Scientist: The target is a CoA-binding domain-containing protein from Actinomycetota, possibly just one domain of it.

Target sequence: MRERELADKAKVIAVVGASPDIYRPSNTVMRYLVAAGYDVRPVRPGGGTIYGRACVDSLSQIDVPIDIVDVFRNPGALVDVAKEAAQVGAKCLWLQEGLQSAEAARIAREAGLEYVENRCIKKVLNAAG

Starting minibinder: NRARRIMFRFFNLFELAAAYHEAGDKEKAREYARKALAMEEEVRANARPTEKEMVAETLGILESFL

This is the structural model for those sequences.
Amino acid sequence: MRERELADKAKVIAVVGASPDIYRPSNTVMRYLVAAGYDVRPVRPGGGTIYGRACVDSLSQIDVPIDIVDVFRNPGALVDVAKEAAQVGAKCLWLQEGLQSAEAARIAREAGLEYVENRCIKKVLNAAG
Amino acid sequence: NRARRIMFRFFNLFELAAAYHEAGDKEKAREYARKALAMEEEVRANARPTEKEMVAETLGILESFL
Repeated sequence: MRERELADKAKVIAVVGASPDIYRPSNTVMRYLVAAGYDVRPVRPGGGTIYGRACVDSLSQIDVPIDIVDVFRNPGALVDVAKEAAQVGAKCLWLQEGLQSAEAARIAREAGLEYVENRCIKKVLNAAG
Repeated sequence: NRARRIMFRFFNLFELAAAYHEAGDKEKAREYARKALAMEEEVRANARPTEKEMVAETLGILESFL
């Protein structure tokens, strides 16, 4: 499964739309990714820390190559996030469950990024087989 | 890997406690919080250095459900 291969090979995952609210999906997924051993970088303007990790305002503030941009933003933000992911040279743009955008997909693919939509990375990693 | 199974079991119990707490089922929230807190020594012993702050935060939240 291609999505599983992308997640298995990743080391650095930026969580765009990160939240300190334990009831938000982005918080639950971030916790799982930390426990699975990923270098998780939360992106949340306005700062703070989530699970001991300092939030950055944008992808450009992450000082290492990004393997997956894992997106929990509203649909209106997806195109801008795709442009940011392309600009920083991330390897994959991954839109979480319920999120899809033909334009974000086009941007990512034209820039050479892998593109995943409407998939929960936690569920992908938990799937048997 | 035994350490990873321990951590995921702990976080599954945490998620159950949190879900019941959000739903207003305080009795169930406390039940699962106590089960997760009973793992504290084992979880701390098996946490990677990069997990220690997350473990500390989740233990504190679990205590707040009691």

All structures and binding outcomes here are computed predictions, not measurements.

The first round changes the binder's glutamate 15 to leucine and glutamate 53 to glutamine. Glu15 forms salt bridges with the target's Arg31 and Lys122, while Glu53 rests on its Gly52. What happens?

Colleague: The pair is predicted to be severely damaging, and the variant has no reliable placement on the target. Losing the charge pairing is a plausible cause, but the two substitutions can't be separated here. The starting design remains the baseline.

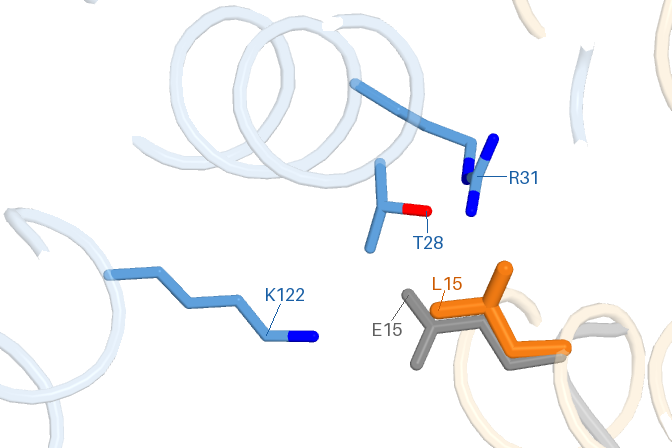
Glutamate 15 to leucine is overlaid on the earlier pose, with the old side chain gray, the new one orange, and target Thr28, Arg31 and Lys122 blue. Only one of the repeated predictions is pictured each time, with dashes for its possible hydrogen bonds; a bond that most other predictions lack is treated as absent in the text.

Scientist: At the same contacts, what about glutamate 15 to phenylalanine with glutamate 53 to tyrosine?

Colleague: That also scores far below the baseline, with no dependable binding arrangement. Aromatic rings offer more surface, but probably can't replace a negative charge facing two basic target residues.

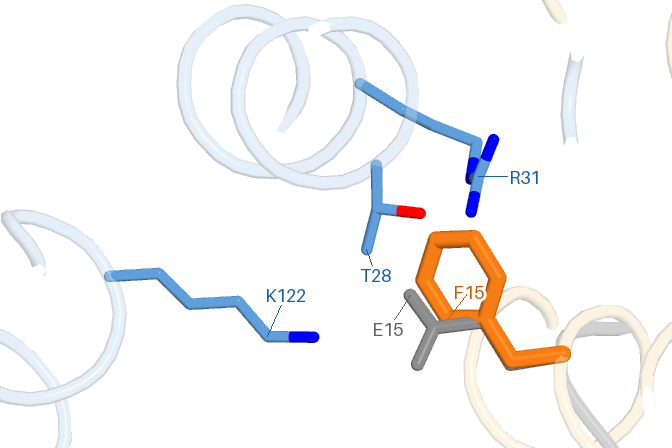
Glutamate 15 to phenylalanine is overlaid on the earlier pose beside target Thr28, Arg31 and Lys122.

Scientist: In the binder's third helix, Met54 lies against the target's Arg31, Val34, Ala35 and Tyr51. How does methionine 54 to serine fare?

Colleague: It is computed to be strongly unfavorable and is dropped. The binder's position becomes uncertain, presumably because short, polar serine can't cover this largely nonpolar patch.

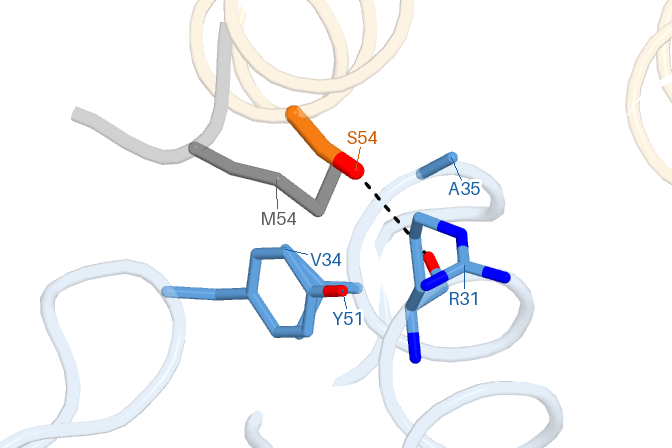
Methionine 54 to serine is shown with target Arg31, Val34, Ala35 and Tyr51.

Scientist: Next is alanine 19 to lysine, in the binder's first helix. The alanine has no consistent contact with the target.

Colleague: This is a far better predicted binder and becomes the baseline. Lys19 makes no lasting contact either, so the contacts don't explain the gain.

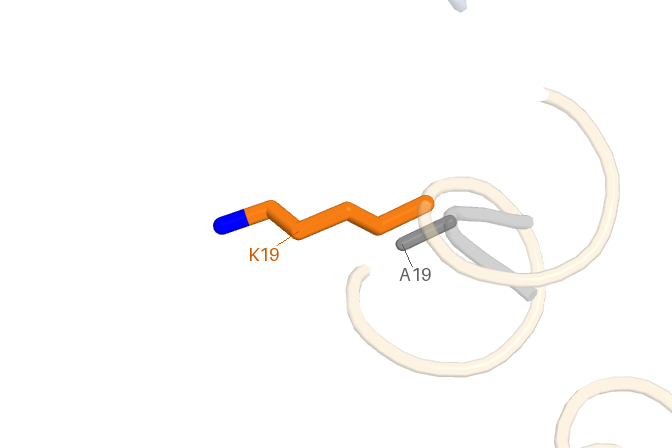
Alanine 19 to lysine is shown with no target residue close enough to draw.

Scientist: And glutamate 51 to glutamine, in the third helix? The glutamate only grazes the target's Val34 and Ala35.

Colleague: It is predicted to be beneficial and is carried forward. Gln51 hydrogen-bonds to the backbone of both residues and packs against Val34. A likely reason is that an amide can donate hydrogen bonds to the carbonyls exposed at the end of a helix, which a carboxylate cannot.

Elsewhere, binder Arg4 trades a hydrogen bond to target Ala35 for packing on target Ala36, binder Phe8 reaches target Asn126, and binder Phe11 gains a backbone hydrogen bond to target Tyr32. Binder Phe14 leaves target Ile22, and binder Glu15 loses its salt bridge to target Arg31.

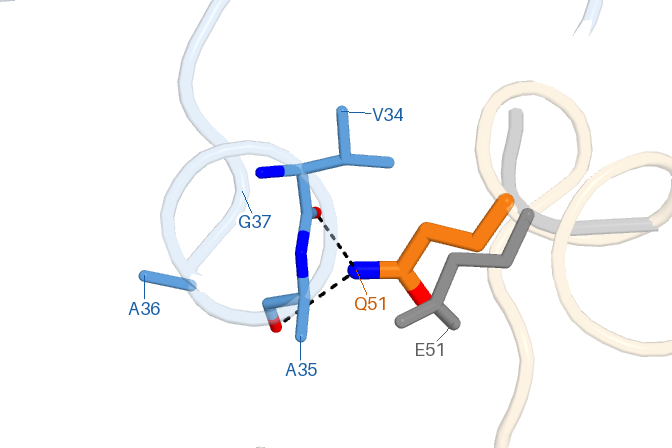
Glutamate 51 to glutamine is shown with target Val34, Ala35, Ala36 and Gly37.

Scientist: Phe14, in the binder's first helix, still leans on the target's Arg31. What does phenylalanine 14 to leucine do?

Colleague: It is predicted to be highly deleterious, so phenylalanine stays. Leucine touches the same arginine, so the partner alone doesn't explain the loss. A flat aromatic ring may suit arginine better than a smaller, branched side chain does.

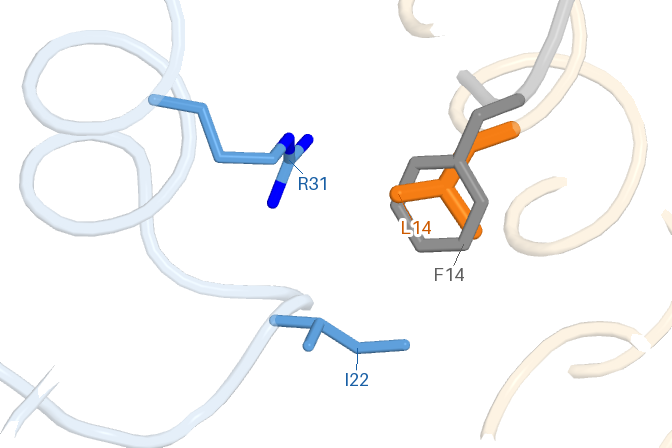
Phenylalanine 14 to leucine is shown with target Ile22 and Arg31.

Scientist: What about isoleucine 61 to leucine, where the third helix meets the target's Ile22?

Colleague: That is predicted to be neutral, and the baseline stands. Leucine keeps the contact, suggesting that either shape serves this hydrophobic spot.

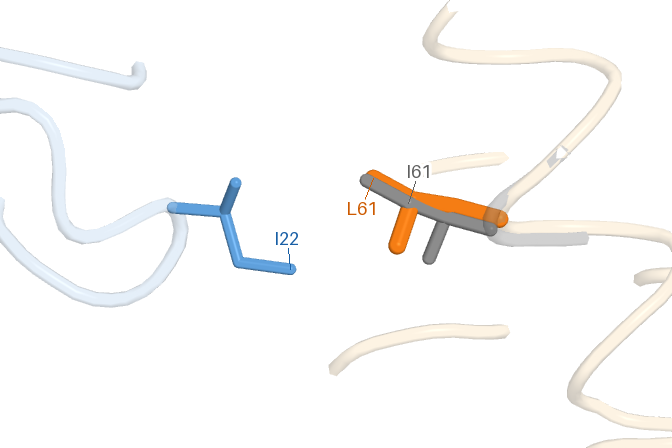
Isoleucine 61 to leucine is shown beside target Ile22.

Scientist: The next round changes methionine 54 to phenylalanine. The methionine covers the target's Arg31, Val34, Ala35 and Tyr51.

Colleague: It scores about level with the baseline and isn't adopted. Phenylalanine covers the same residues, so another large hydrophobic side chain seems to suffice. Other contacts shift both ways: for example, binder Glu15 regains target Arg31, while binder Phe11 loses its hydrogen bond to target Tyr32.

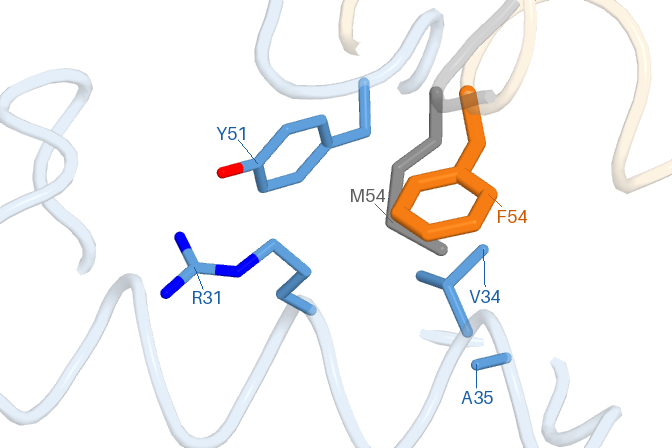
Methionine 54 to phenylalanine is shown with target Arg31, Val34, Ala35 and Tyr51.

Scientist: Arg48, in a binder loop, just brushes the target's Gly37. How about arginine 48 to glutamine?

Colleague: It is predicted to be tolerated, with no gain to keep. Gln48 has no stable partner, and binder Arg4 slips off target Ala36. Apparently neither contact matters much.

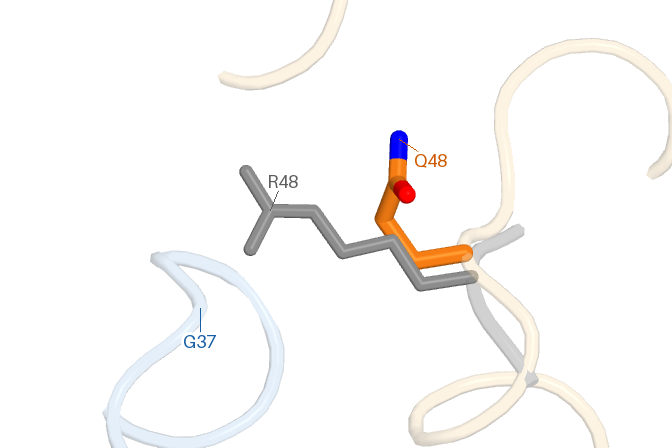
Arginine 48 to glutamine is shown near target Gly37.

Scientist: And arginine 48 to glutamate, reversing the charge near that glycine?

Colleague: Again the substitution is computed to be neutral, and arginine stays. Glutamate doesn't hold a target contact, so charge seems unimportant here.

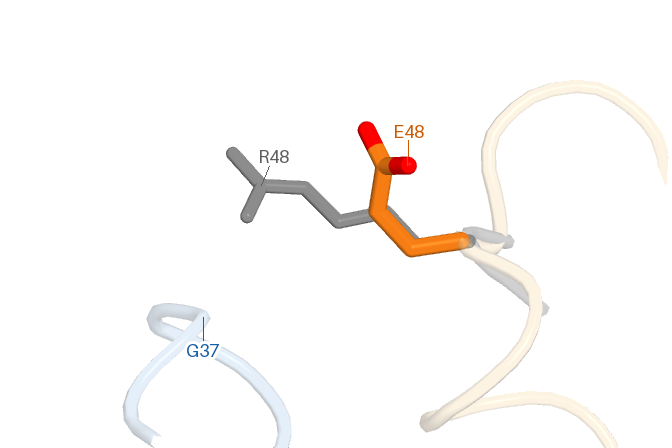
Arginine 48 to glutamate is shown near target Gly37.

Scientist: In the first helix, binder Glu22 lies against Tyr23 in a target loop. What comes of glutamate 22 to methionine?

Colleague: It scores about the same and is set aside. Methionine keeps the packing, and binder Ala18 adds a backbone hydrogen bond to that tyrosine, without evident benefit.

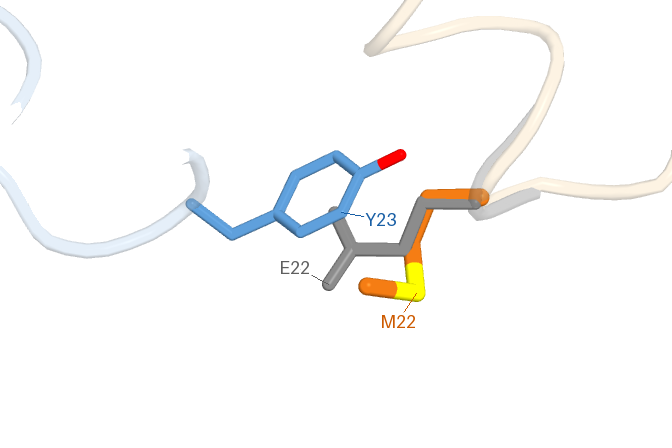
Glutamate 22 to methionine is shown beside target Tyr23.

Scientist: What about glutamate 22 to glutamine, against the same tyrosine?

Colleague: That is predicted to be neutral too, leaving the baseline unchanged. Glutamine still meets the tyrosine, so the contact doesn't appear to need a negative charge.

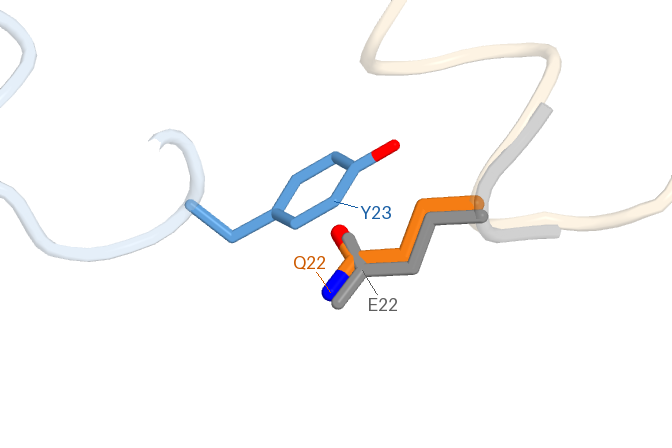
Glutamate 22 to glutamine is shown beside target Tyr23.

Scientist: Now comes methionine 54 to lysine, on the patch formed by the target's Arg31, Val34, Ala35 and Tyr51.

Colleague: The variant is a far poorer predicted binder and is discarded. It can't be placed with confidence. Lysine has the length that serine lacks, but probably brings an unwelcome positive charge onto a nonpolar surface next to the target's Arg31.

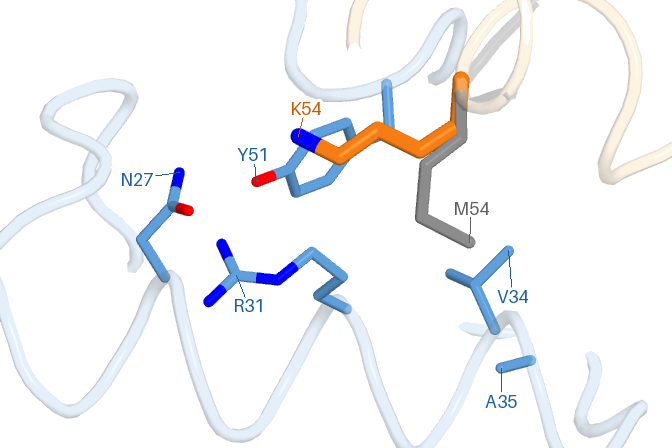
Methionine 54 to lysine is overlaid on the earlier pose with target Asn27, Arg31, Val34, Ala35 and Tyr51.

Scientist: How does glutamate 22 to phenylalanine do at the contact with the target's Tyr23?

Colleague: It is predicted to be tolerated but isn't retained. Phenylalanine sits against the tyrosine, yet pairing the rings seems to add nothing.

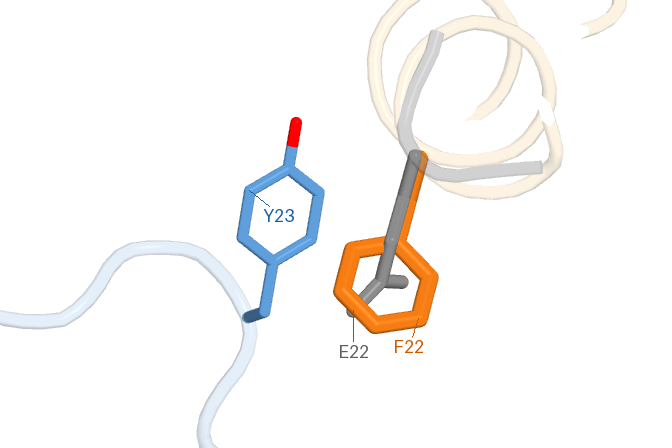
Glutamate 22 to phenylalanine is shown beside target Tyr23.

Scientist: This round combines methionine 7 to leucine, in the first helix, with glutamate 53 to glutamine, in the third. Met7 hardly reaches the target's Ala35, and Glu53 touches its Gly52.

Colleague: Together they are predicted to be advantageous, and both enter the baseline. Leu7 packs against target Ala35, while Gln53 contacts target Tyr51 as well as Gly52. Closer packing at either site could be responsible, so neither gets sole credit. Since Gln53 is acceptable here, the first round's loss more likely comes from replacing binder Glu15, though the surrounding sequence differs.

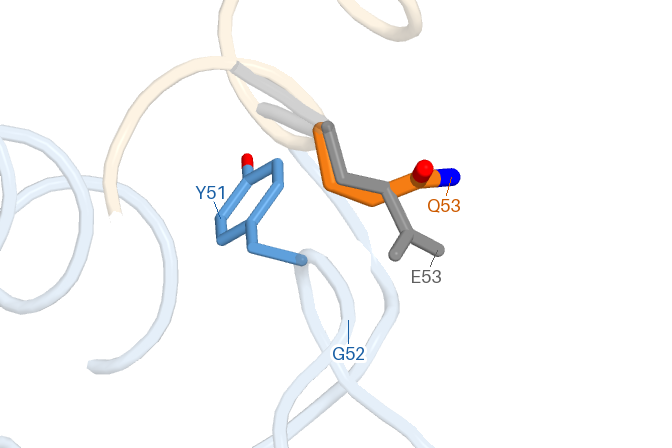
Glutamate 53 to glutamine is shown with target Tyr51 and Gly52.

Scientist: And glutamate 22 to lysine, reversing the charge that rests on the target's Tyr23?

Colleague: It scores on a par with the baseline, which stands. Lysine keeps the contact, and binder Ala18 also touches the tyrosine. The site appears indifferent to charge.

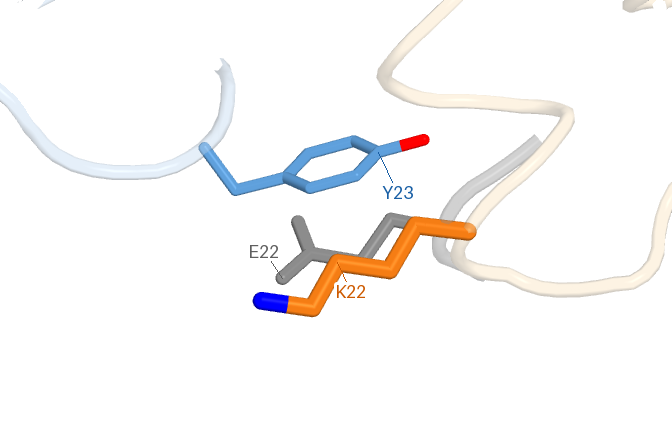
Glutamate 22 to lysine is shown beside target Tyr23.

Scientist: Thr50, in the binder's third helix, makes a backbone hydrogen bond to the target's Arg53. What about threonine 50 to alanine?

Colleague: It is computed to be neutral, so threonine remains. The bond survives with alanine, presumably because it depends on the main chain.

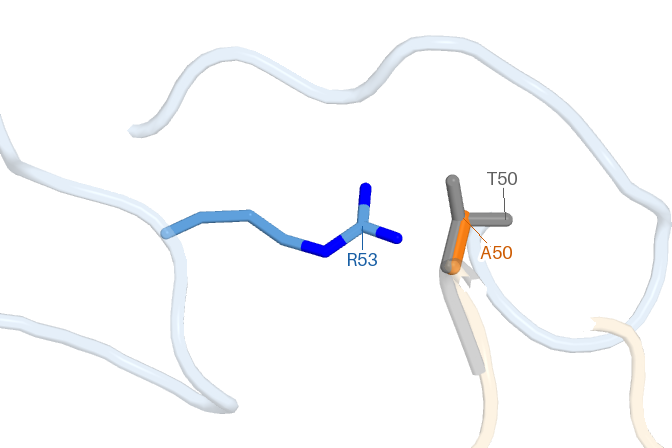
Threonine 50 to alanine is shown beside target Arg53.

Scientist: Next is glutamine 51 to glutamate. The glutamine hydrogen-bonds to the backbone of the target's Val34 and Ala35 and lies against that valine.

Colleague: The reversal is computed to be strongly unfavorable, and glutamine is kept. Glutamate only skims those residues. The binder also loses Leu7's packing on target Ala35, Phe8's on target Asn126, and Phe11's hydrogen bond to target Tyr32. The earlier contacts of binder Arg4, Phe14 and Glu15 return but evidently don't compensate. This supports the idea that position 51 needs a hydrogen-bond donor.

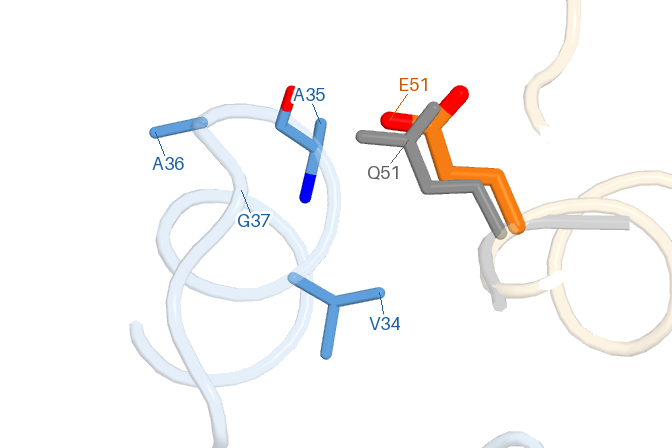
Glutamine 51 to glutamate is shown with target Val34, Ala35, Ala36 and Gly37.

Scientist: Binder Glu22 still touches the target's Tyr23. What does glutamate 22 to glutamine do on this baseline?

Colleague: It is predicted to be neutral once more and isn't adopted. The tyrosine contact persists, as it does with every side chain tried there.

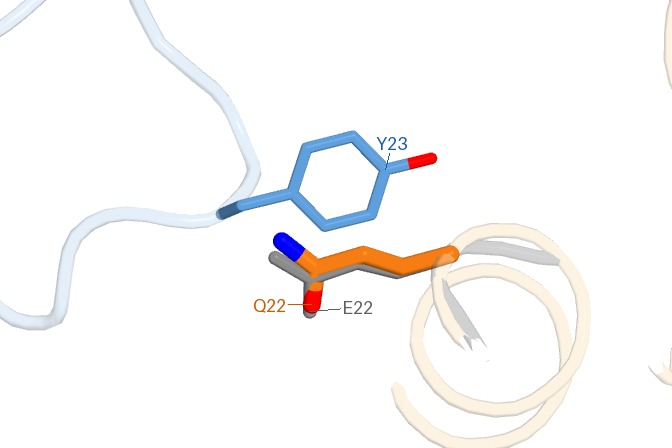
Glutamate 22 to glutamine is shown with target Tyr23.

Scientist: Which design is best overall?

Colleague: The one carrying methionine 7 to leucine, alanine 19 to lysine, glutamate 51 to glutamine and glutamate 53 to glutamine. It is a far better predicted binder than the start, with a confidently modelled interface.

Its sequence: NRARRILFRFFNLFELAAKYHEAGDKEKAREYARKALAMEEEVRANARPTQKQMVAETLGILESFL

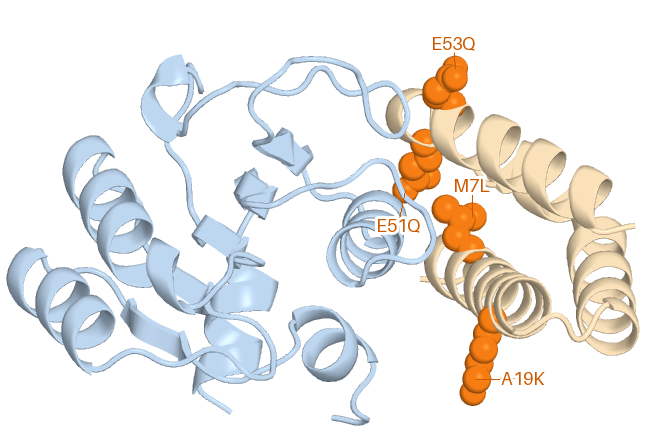
The final complex is shown with the target pale blue, the binder pale orange, and the side chains that differ from the start as orange spheres.

Scientist: So what does this target want from a binder?

Colleague: The predictions favor hydrophobic coverage of the target helix from Arg31 to Ala36, supplied by the binder's Leu7, Phe8, Phe11, Phe14 and Met54. They prefer phenylalanine to leucine at binder position 14, and a large nonpolar side chain at 54, where serine and lysine are best avoided.

Around that core, they favor glutamine over glutamate at binder position 51, bonding to the target's backbone. They also support keeping binder Glu15, which pairs with target Lys122 and hydrogen-bonds to target Tyr32, although it is never replaced alone. The binder's Leu7 and Gln53 are favored as a pair, and its Lys19 for reasons the contacts don't reveal.

Binder positions 22, 48, 50 and 61 accept every substitution tried, without predicted gain. What the predictions penalize is shrinking or charging the hydrophobic core and removing the key polar contacts beside it.